The target is an SRPBCC family protein from Bacteria, possibly one domain of a longer chain. The binder is a 77-residue minibinder. The structures and the outcomes of every step below are computed, not measured. Whether any design really binds is unknown.

Target sequence: MLLKLTIEIAAPLDAVWNKMVDWESQGSWMLATDVVVERKTEGLGTKIAAFTGLFPKRKLFGILDTMEVNLWQPPTRCDVIHTGRWLRGSGTFELHQISPTLTRFNWSEDLAGWYLPFIAPSLLFGVKLSLSRFAASF

Starting binder sequence: LGFYDSLSPEARREFLRSPAGVAAAFAAILFGDDEALDRFLNDDDFAPGYPGIRVRVDLDEETRREMREAMRAIRRQ

Here is the predicted structure of the unmutated complex.
Amino acid sequence: MLLKLTIEIAAPLDAVWNKMVDWESQGSWMLATDVVVERKTEGLGTKIAAFTGLFPKRKLFGILDTMEVNLWQPPTRCDVIHTGRWLRGSGTFELHQISPTLTRFNWSEDLAGWYLPFIAPSLLFGVKLSLSRFAASF
Amino acid sequence: LGFYDSLSPEARREFLRSPAGVAAAFAAILFGDDEALDRFLNDDDFAPGYPGIRVRVDLDEETRREMREAMRAIRRQ
């Protein structure tokens, strides 16, 4: 199942990149989500755990999304693989400079699982809202 | 959505930023009809309160159909 989202953010490319890859700060703009970096590297091979649920910091009543960075091309592209029990596949985050003050953020996910049509509306709702909050944070 | 439609634009923004507003919007998608799902997928402004911020979702028709069928199955349960 391929999910693609696009948003234009009124901010310089490097500013968007730096906030996006500040993985642990993502909890400040993601809905009901706590993000922990389980293995910190310069970029490639970074392991990230994001928990979305009622008690995110306690990892209760929710879904755990674990990821590993398998492509690192700052400041424009980062690919991850989803290694979790429920979310498996690949993801790509791409940034494109439209102007010195406008950046396009392309997010794509290629996920596998028979259950995905049942959770995809929830996932897209969460992502649309979270990306809107991210863009508004500049 | 009748309650939501009665709100002013500013009240709608504050409602959707609240946990209750988020839960209500999410429930409308899960327990709504196929039109509610399609409106959500096609409406760049579905997460209002962020003027000038638009999130476009690009899904092929097969994926959209699979989501509609899954939501229908949930509603029949």

In the starting model, the binder lies along the target's last long helix and its first strand. V22, A25, F26 and I29 on the binder's helix 3 gather around the target's F125, and F40 on helix 4 covers L124, F125 and K128. The binder's short strand pairs with the target's first strand, R56 and D58 sharing backbone hydrogen bonds with T6 and K4. Y50, I53 and V55, in loops, reach the far end of the target's helix, while M67, A70, M71 and I74 on helix 5 line its near end, around P117, F118 and P121.

Each step alters the best design so far, called the reference, and is judged against it.

## Step 1: binder positions 40, 56 and 59

Problem: The replacements are F40H, R56K and L59M. F40 rests against the target's L124, F125 and K128, R56 pairs through its backbone with T6, and L59 sits on L3. Does a polar ring at 40 help or hurt?

Solution: The variant ranks far higher and becomes the reference, carrying all three replacements. H40 keeps the old contacts, and its side chain adds hydrogen bonds to the backbone of P121 and F125. K56 and M59 keep their partners. Elsewhere, the binder's L1 now meets F118, and F3 and Y4 meet W114. The added hydrogen bonding probably contributes, since histidine is both aromatic and polar.

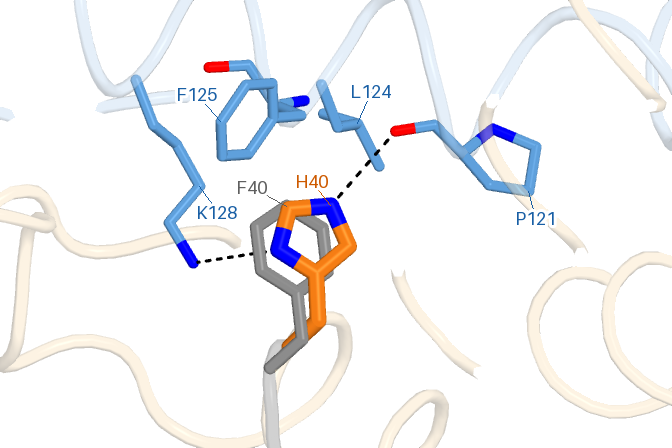
Close-up of F40H with the target's P121, L124, F125 and K128; the old side chain is gray, the new one orange and the target blue. Throughout, dashed lines are the polar contacts of just the one model drawn; the description keeps to bonds found in a majority of the models.

## Step 2: binder positions 4 and 70

Problem: Y4L and A70Y are made together. Y4, on helix 1, touches the target's W114 and F118; A70, on helix 5, fits against P117 and F118. Can the small residue grow while the aromatic one shrinks?

Solution: The pair is strongly disfavored by the calculation, and the reference stays. The model gives no reliable placement, so new contacts can't be read. A likely reason is size: tyrosine is much bulkier than the alanine it replaces beside P117 and F118.

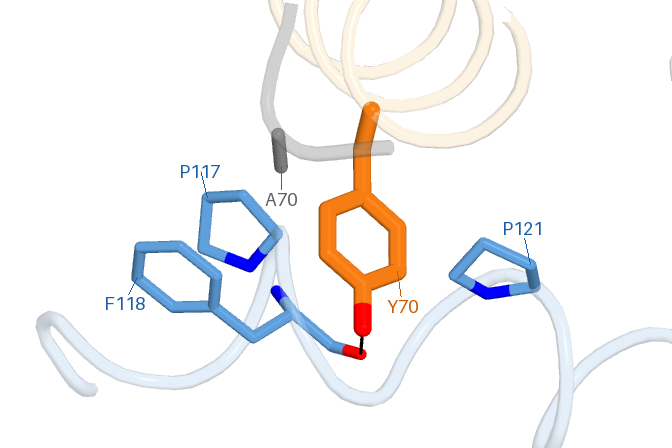
Close-up of A70Y with the target's P117, F118 and P121.

## Step 3: binder positions 20, 53 and 57

Problem: Consider A20E, I53F and V57R. A20 on helix 3 touches the target's W86 and I119, the loop residue I53 fits among I7, S132, A135 and A136, and V57 on the strand covers L5 and K128. What do two charges and a larger ring do here?

Solution: The modelled interface deteriorates sharply, and the reference is unchanged. No dependable pose emerges. Charge may be the trouble: E20 would face apolar W86 and I119, and R57 would bring a positive charge to K128.

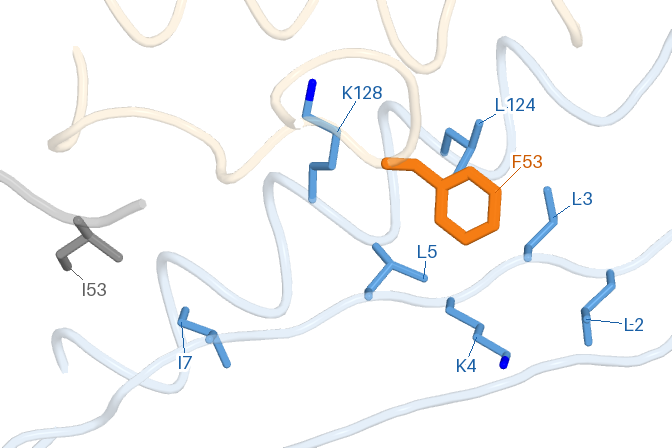
Close-up of I53F, laid onto the reference's pose, with the target's L2, L3, K4, L5, I7, L124 and K128.

## Step 4: binder positions 7, 24, 53 and 74

Problem: The replacements are L7M, A24E, I53L and I74V. L7, in a loop, only grazes the target's W114; A24 on helix 3 and I74 on helix 5 both touch F118; I53 contacts I7, S132, A135 and A136. Three of these swaps are conservative. Is the set tolerated?

Solution: It ranks far lower, so nothing is carried forward. The binder shifts on the target. M7 and E24 hold no steady contact, L53 keeps only A135, and V74 still meets F118. The binder's L1, F3 and Y4 lose F118 and W114, while V22, A25 and I29 gain contacts with F125 or P121. A plausible cause is E24, a charge placed where alanine met an aromatic ring.

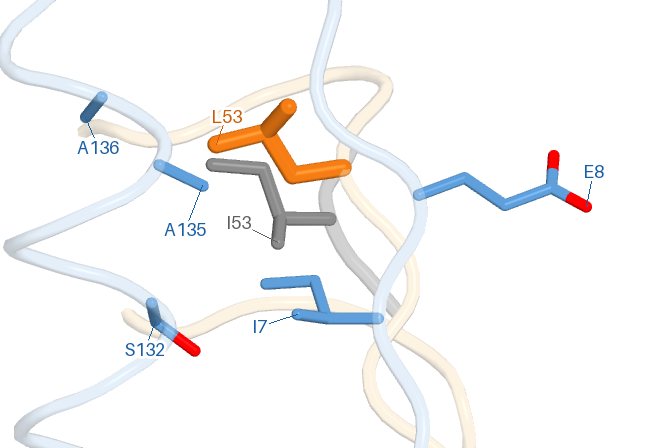
Close-up of I53L with the target's I7, E8, S132, A135 and A136.

## Step 5: binder positions 54, 66 and 67

Problem: R54L, E66D and M67K come together. R54, in a loop, brushes the target's T6 and I7. On helix 5, E66 sits against P117 and M67 covers A120, P121 and L124. Will a lysine serve in methionine's place?

Solution: The set is predicted to destabilize the complex severely; the reference stands. With no trustworthy pose, the contacts can't be compared. The likeliest problem is K67, whose charge would sit against an apolar patch.

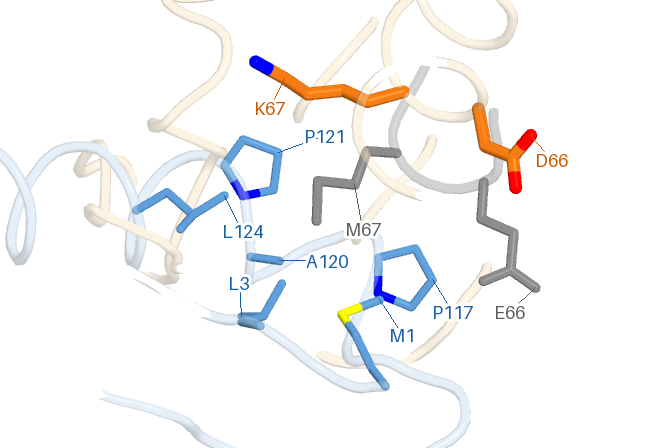
Close-up of M67K and E66D, laid onto the reference's pose, with the target's M1, L3, P117, A120, P121 and L124.

## Step 6: binder positions 3, 50 and 70

Problem: Here F3Y, Y50Q and A70M are combined. F3 on helix 1 touches the target's W114, Y50 lies across L129, S132, R133 and A136, and A70 fits against P117 and F118. Does the interface need the ring at 50?

Solution: The calculation strongly disfavors the variant, and the reference remains. Its placement is unresolved. Y50Q removes an aromatic surface that covers four target residues, which may explain part of the loss, though the three replacements can't be separated.

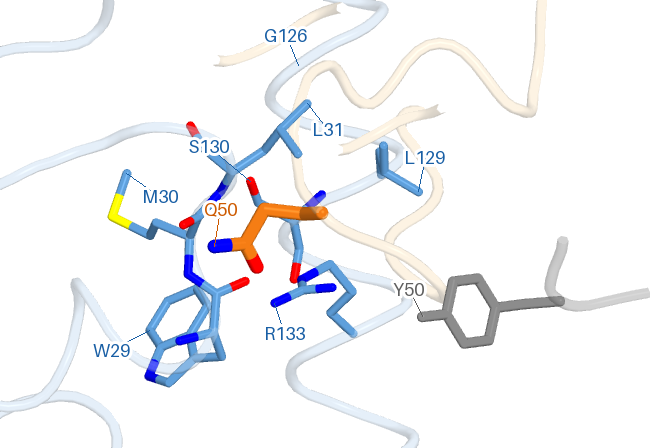
Close-up of Y50Q, laid onto the reference's pose, with the target's W29, M30, L31, G126, L129, S130 and R133.

## Step 7: binder positions 15, 30, 31 and 66

Problem: What follows from F15L, L30M, F31L and E66W? F15 on helix 2 meets the target's W86, W114, Y115 and F118. L30 and F31, at the end of helix 3 and just beyond it, both meet F125, and E66 on helix 5 meets P117.

Solution: This variant ranks far lower and is dropped. Again the model is too uncertain to show new contacts. Two aromatic rings are lost from surfaces that face aromatic target residues, a reasonable suspect.

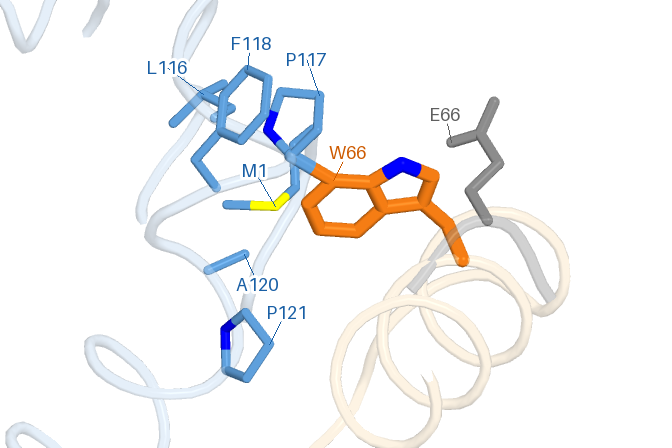
Close-up of E66W with the target's M1, L116, P117, F118, A120 and P121.

## Step 8: binder positions 27 and 53

Problem: Only A27I and I53L are made. A27 on helix 3 touches the target's P121 and S122; I53 contacts I7, S132, A135 and A136. Both new residues are apolar. Is that enough?

Solution: The complex is predicted to be far less stable, and the reference is kept. I27 even gains F125, but L53 loses I7 and A136, and H40 loses K128. Leucine's different shape may fit this spot less well than isoleucine's; the contact changes are modest for so large a drop.

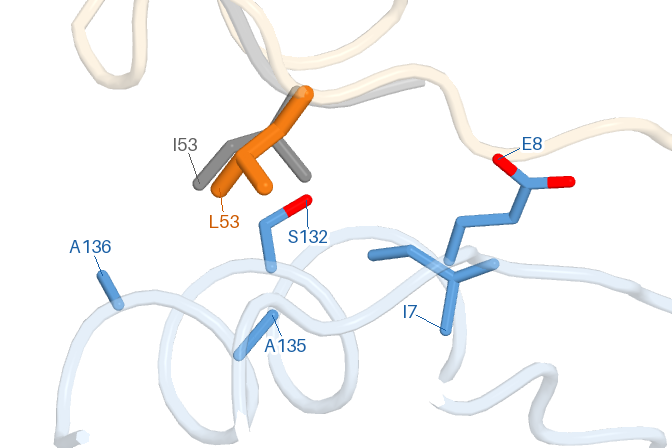
Close-up of I53L with the target's I7, E8, S132, A135 and A136.

## Step 9: binder positions 15 and 30

Problem: F15A and L30Y swap sizes: a large residue shrinks and a medium one grows. F15 touches the target's W86, W114, Y115 and F118, while L30 touches F125. Does one offset the other?

Solution: No; the modelled interface deteriorates sharply and the reference holds. Neither A15 nor Y30 keeps a steady contact, and H40 loses its hydrogen bond to the backbone of F125. Alanine is probably too small to cover the aromatic cluster that F15 reaches.

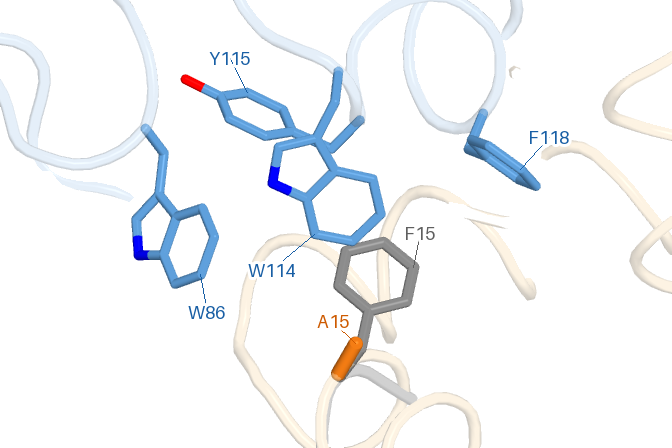
Close-up of F15A with the target's W86, W114, Y115 and F118.

## Step 10: binder positions 56 and 59

Problem: K56R and M59L restore the starting residues at both positions. K56 pairs with the target's T6 through its backbone, and M59 sits on L3. Does going back cost anything?

Solution: The variant ranks higher and becomes the reference. R56 and L59 make the same contacts as before, so the contacts don't explain the gain. There is a useful deduction, though: this design differs from the start only by F40H, so that replacement alone gives a large predicted improvement over the start.

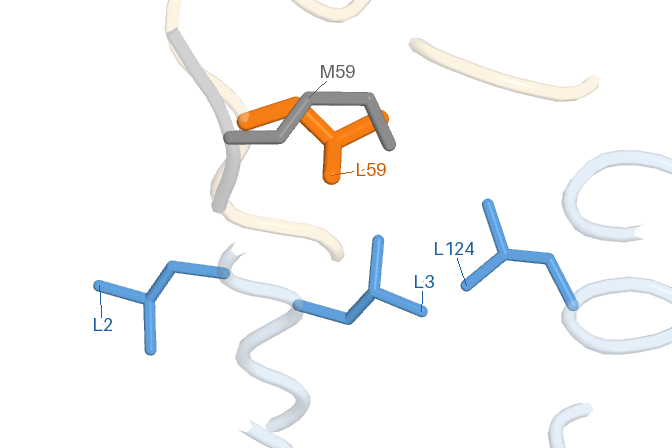
Close-up of M59L with the target's L2, L3 and L124.

## Step 11: binder positions 27, 37 and 50

Problem: Now A27L, L37F and Y50I are tried. A27 touches the target's P121 and S122, L37 on helix 4 touches P121, and Y50 covers S132, R133 and A136. All three new residues are apolar. Do they suit their places?

Solution: The calculation strongly disfavors them, so the reference stays. L27 and F37 keep their partners, but I50 loses A136, and P19 loses W86. The missing ring at 50 may matter, yet these small contact losses only partly account for the result.

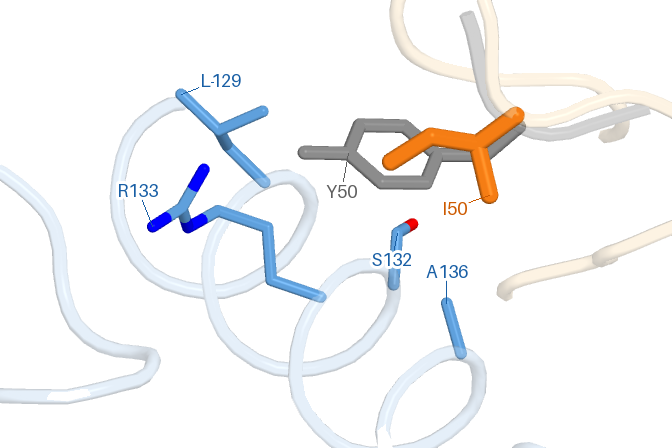
Close-up of Y50I with the target's L129, S132, R133 and A136.

## Step 12: binder positions 1, 40, 67 and 74

Problem: The replacements are L1M, H40F, M67F and I74V. L1 and I74 touch the target's F118; M67 covers A120, P121 and L124. H40 sits on L124, F125 and K128, and its side chain hydrogen-bonds to K128 and to the backbone of P121 and F125. H40F gives up those side-chain bonds. Can the rest compensate?

Solution: The modelled interface improves, and all four replacements pass into the new reference. F67 adds the target's M1 and P117 to its old contacts. M1 and V74 of the binder still meet F118, and F40 keeps its apolar contacts. The broader aromatic surface at 67 is a likely contributor, but the four changes aren't separated.

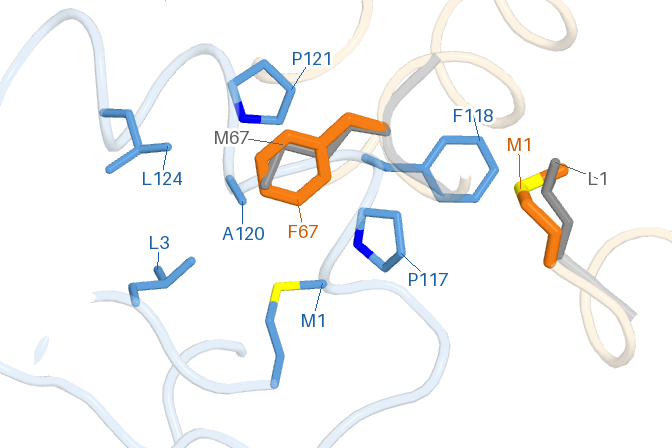
Close-up of M67F and L1M with the target's M1, L3, P117, F118, A120, P121 and L124.

## Step 13: binder positions 3, 43 and 50

Problem: F3A, D43S and Y50R are introduced. F3 touches the target's W114, D43 in a loop hydrogen-bonds through its backbone to K128, and Y50 covers S132, R133 and A136. How does an arginine fare at 50?

Solution: The variant ranks far lower, leaving the reference as it was. No settled pose is available. R50 would bring a positive charge near the target's R133, a probable source of repulsion.

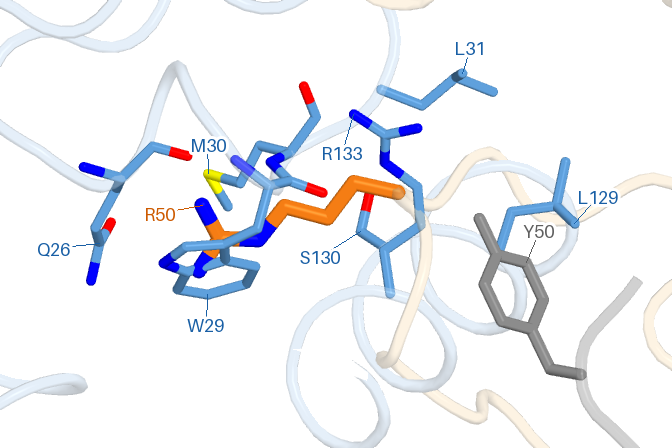
Close-up of Y50R, laid onto the reference's pose, with the target's Q26, W29, M30, L31, L129, S130 and R133.

## Step 14: binder positions 19, 40, 57 and 59

Problem: P19L, F40L, V57I and L59I trade one apolar residue for another. P19 at helix 3 touches the target's W86, F40 covers L124, F125 and K128, V57 covers L5, L124 and K128, and L59 sits on L3. Is being apolar sufficient?

Solution: Not by this prediction: the complex is strongly destabilized, and the reference stays. I57 and I59 keep their contacts, but L19 holds none and L40 just grazes F125. The pose shifts, and the binder's M1, F3 and Y4 lose F118 and W114. Losing the ring at 40 probably contributes.

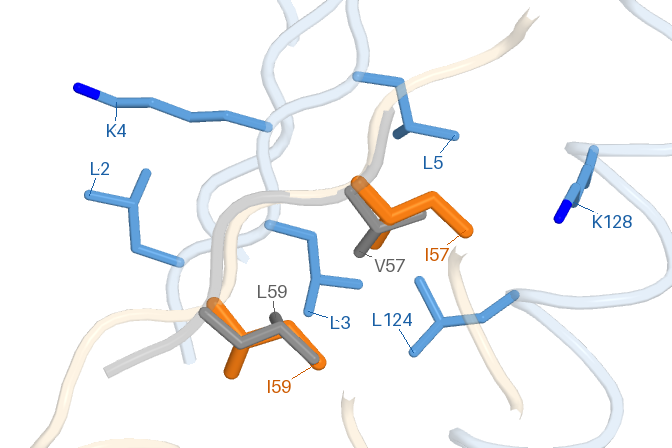
Close-up of V57I and L59I with the target's L2, L3, K4, L5, L124 and K128.

## Step 15: binder positions 3, 15, 40 and 58

Problem: F3Y, F15Y and F40W keep an aromatic ring at each position, while D58Q removes a charge. F3 meets the target's W114; F15 meets W86, W114, Y115 and F118; F40 meets L124, F125 and K128; D58 pairs with K4 through its backbone. Are these close substitutes?

Solution: The set ranks far lower and is discarded. All four new residues keep their predecessors' contacts; the only losses are F46's, with F125 and K128. Those contacts alone don't explain so large a drop.

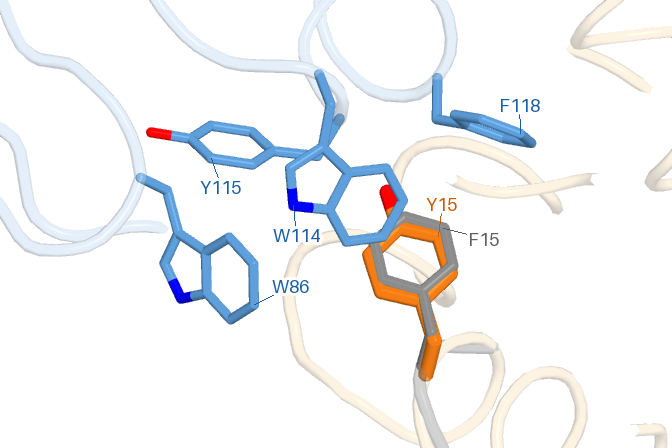
Close-up of F15Y with the target's W86, W114, Y115 and F118.

## Step 16: binder positions 19, 54 and 70

Problem: P19K, R54E and A70K all change charge. P19 touches the target's W86, R54 brushes T6, I7 and E8, and A70 fits against P117 and F118. What does the interface make of them?

Solution: The modelled interface deteriorates sharply, and the reference is retained. The pose can't be trusted. K70 would set a long charged side chain against apolar P117 and F118, and R54E would put a negative charge near the target's E8; either may hurt.

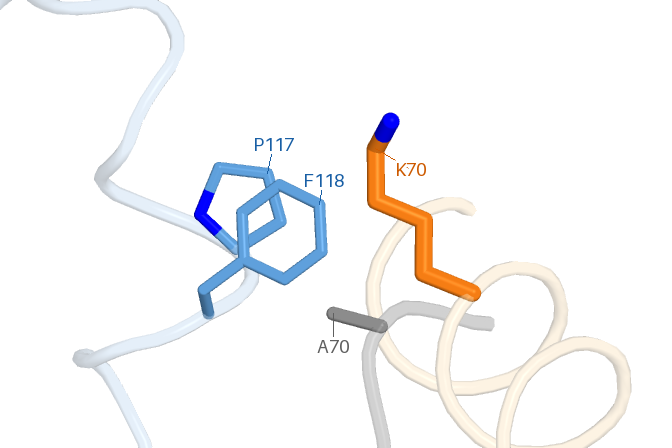
Close-up of A70K with the target's P117 and F118.

## Step 17: binder positions 7, 30, 54 and 67

Problem: L7I, L30Y, R54N and F67I are combined. L7 lightly touches the target's W114, L30 meets F125, R54 brushes T6, I7 and E8, and F67 spans M1, P117, A120, P121 and L124. Can isoleucine replace that last ring?

Solution: The calculation strongly disfavors it, so the reference stands. I67 reaches only A120 and P121. Y30 keeps F125 and I7 gains firmer contact with W114, but the binder's M1, Y4 and P19 lose theirs with F118, W114 and W86. The smaller surface at 67 is a likely part of the cost.

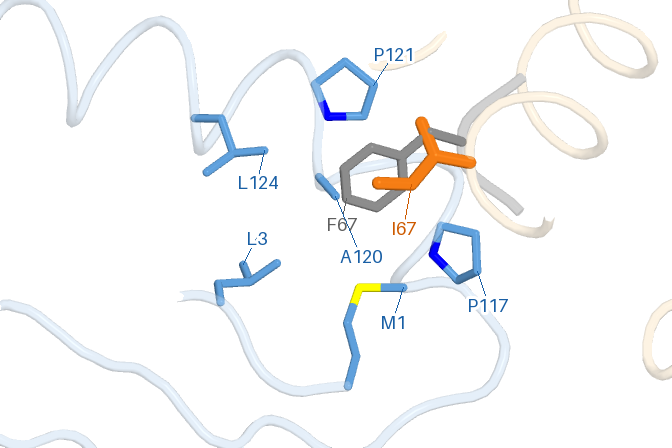
Close-up of F67I with the target's M1, L3, P117, A120, P121 and L124.

## Step 18: binder positions 23, 37, 43 and 50

Problem: Next come A23L, L37Y, D43G and Y50A. A23 on helix 3 hydrogen-bonds through its backbone to the target's S122, L37 lightly touches P121, D43 bonds through its backbone to K128, and Y50 covers S132, R133 and A136. Do two larger residues pay for two smaller ones?

Solution: The variant ranks lower, though not by the widest margin, and the reference remains. L23 gains I63, I119 and L123, and Y37 hydrogen-bonds to the backbone of P121. Against that, A50 has no steady contact and G43 hardly any. The lost ring at 50 may outweigh the gains.

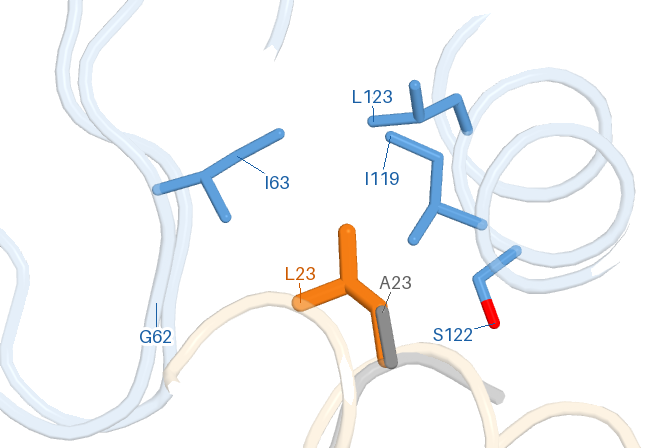
Close-up of A23L with the target's G62, I63, I119, S122 and L123.

## Step 19: binder positions 3, 20, 46 and 71

Problem: The replacements are F3L, A20F, F46Q and M71D. F3 touches the target's W114, A20 touches W86 and I119, F46 in a loop covers F125 and K128, and M71 on helix 5 meets F118 and P121. Is a larger residue at 20 enough to carry the others?

Solution: The complex is predicted to be strongly destabilized, and the reference is unchanged. F20 does add I63 and Y115, and L3 keeps W114. Q46 and D71, however, hold no steady contact, and F15, S18 and P19 lose W86. Polar or charged residues facing apolar ones are the likely weakness.

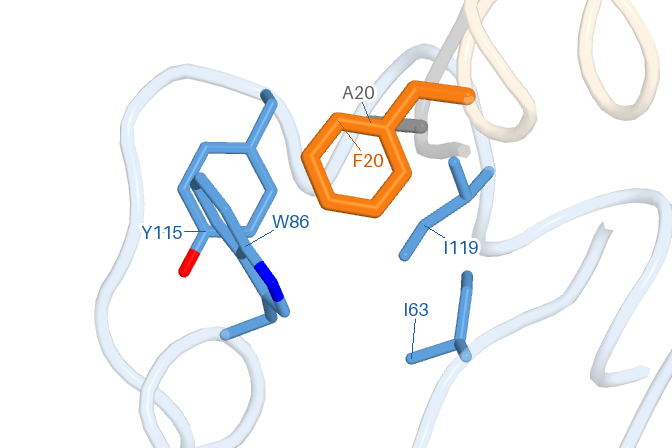
Close-up of A20F with the target's I63, W86, Y115 and I119.

## The final design

The best design is the reference set in step 12. It differs from the start by L1M, M67F and I74V, and ranks far higher than the start; the credit is shared among the three.

Final binder sequence: MGFYDSLSPEARREFLRSPAGVAAAFAAILFGDDEALDRFLNDDDFAPGYPGIRVRVDLDEETRREFREAMRAVRRQ

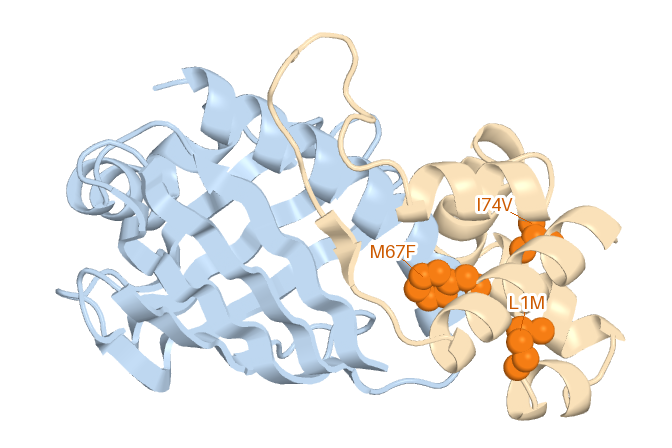
The whole final complex, with the target pale blue, the binder pale orange and the side chains that differ from the start as orange spheres.

## What this target wants from a binder

The predictions favor a largely apolar, aromatic-rich binder laid along the target's last helix, with a strand paired to its first strand. On helix 5, position 67 seems to want a broad apolar side chain: phenylalanine is in the best design, while lysine and isoleucine appear only in sets that fall. Nearby, A70 is best left small, since tyrosine, methionine and lysine all come in losing sets, and M71 best left apolar.

Position 40 favors an aromatic ring over L124, F125 and K128. Histidine alone is predicted to improve on the start, and phenylalanine returns in the best design; leucine and tryptophan occur only in losing sets. Y50 is worth keeping, as glutamine, isoleucine, arginine and alanine all accompany declines. The same caution covers F3 and F15 beside the target's W114, where even tyrosine comes in losing sets, and I53, where leucine and phenylalanine do.

Along the strand, the backbone pairing of positions 56 and 58 with T6 and K4 is worth preserving, with apolar V57 and L59 beside it. What to avoid, above all, is charge facing the apolar patches, as with E20, E24, K67, K70 and D71. Most of these replacements were tested in groups, so these are leanings, not proofs, and retained contacts alone don't guarantee a good ranking.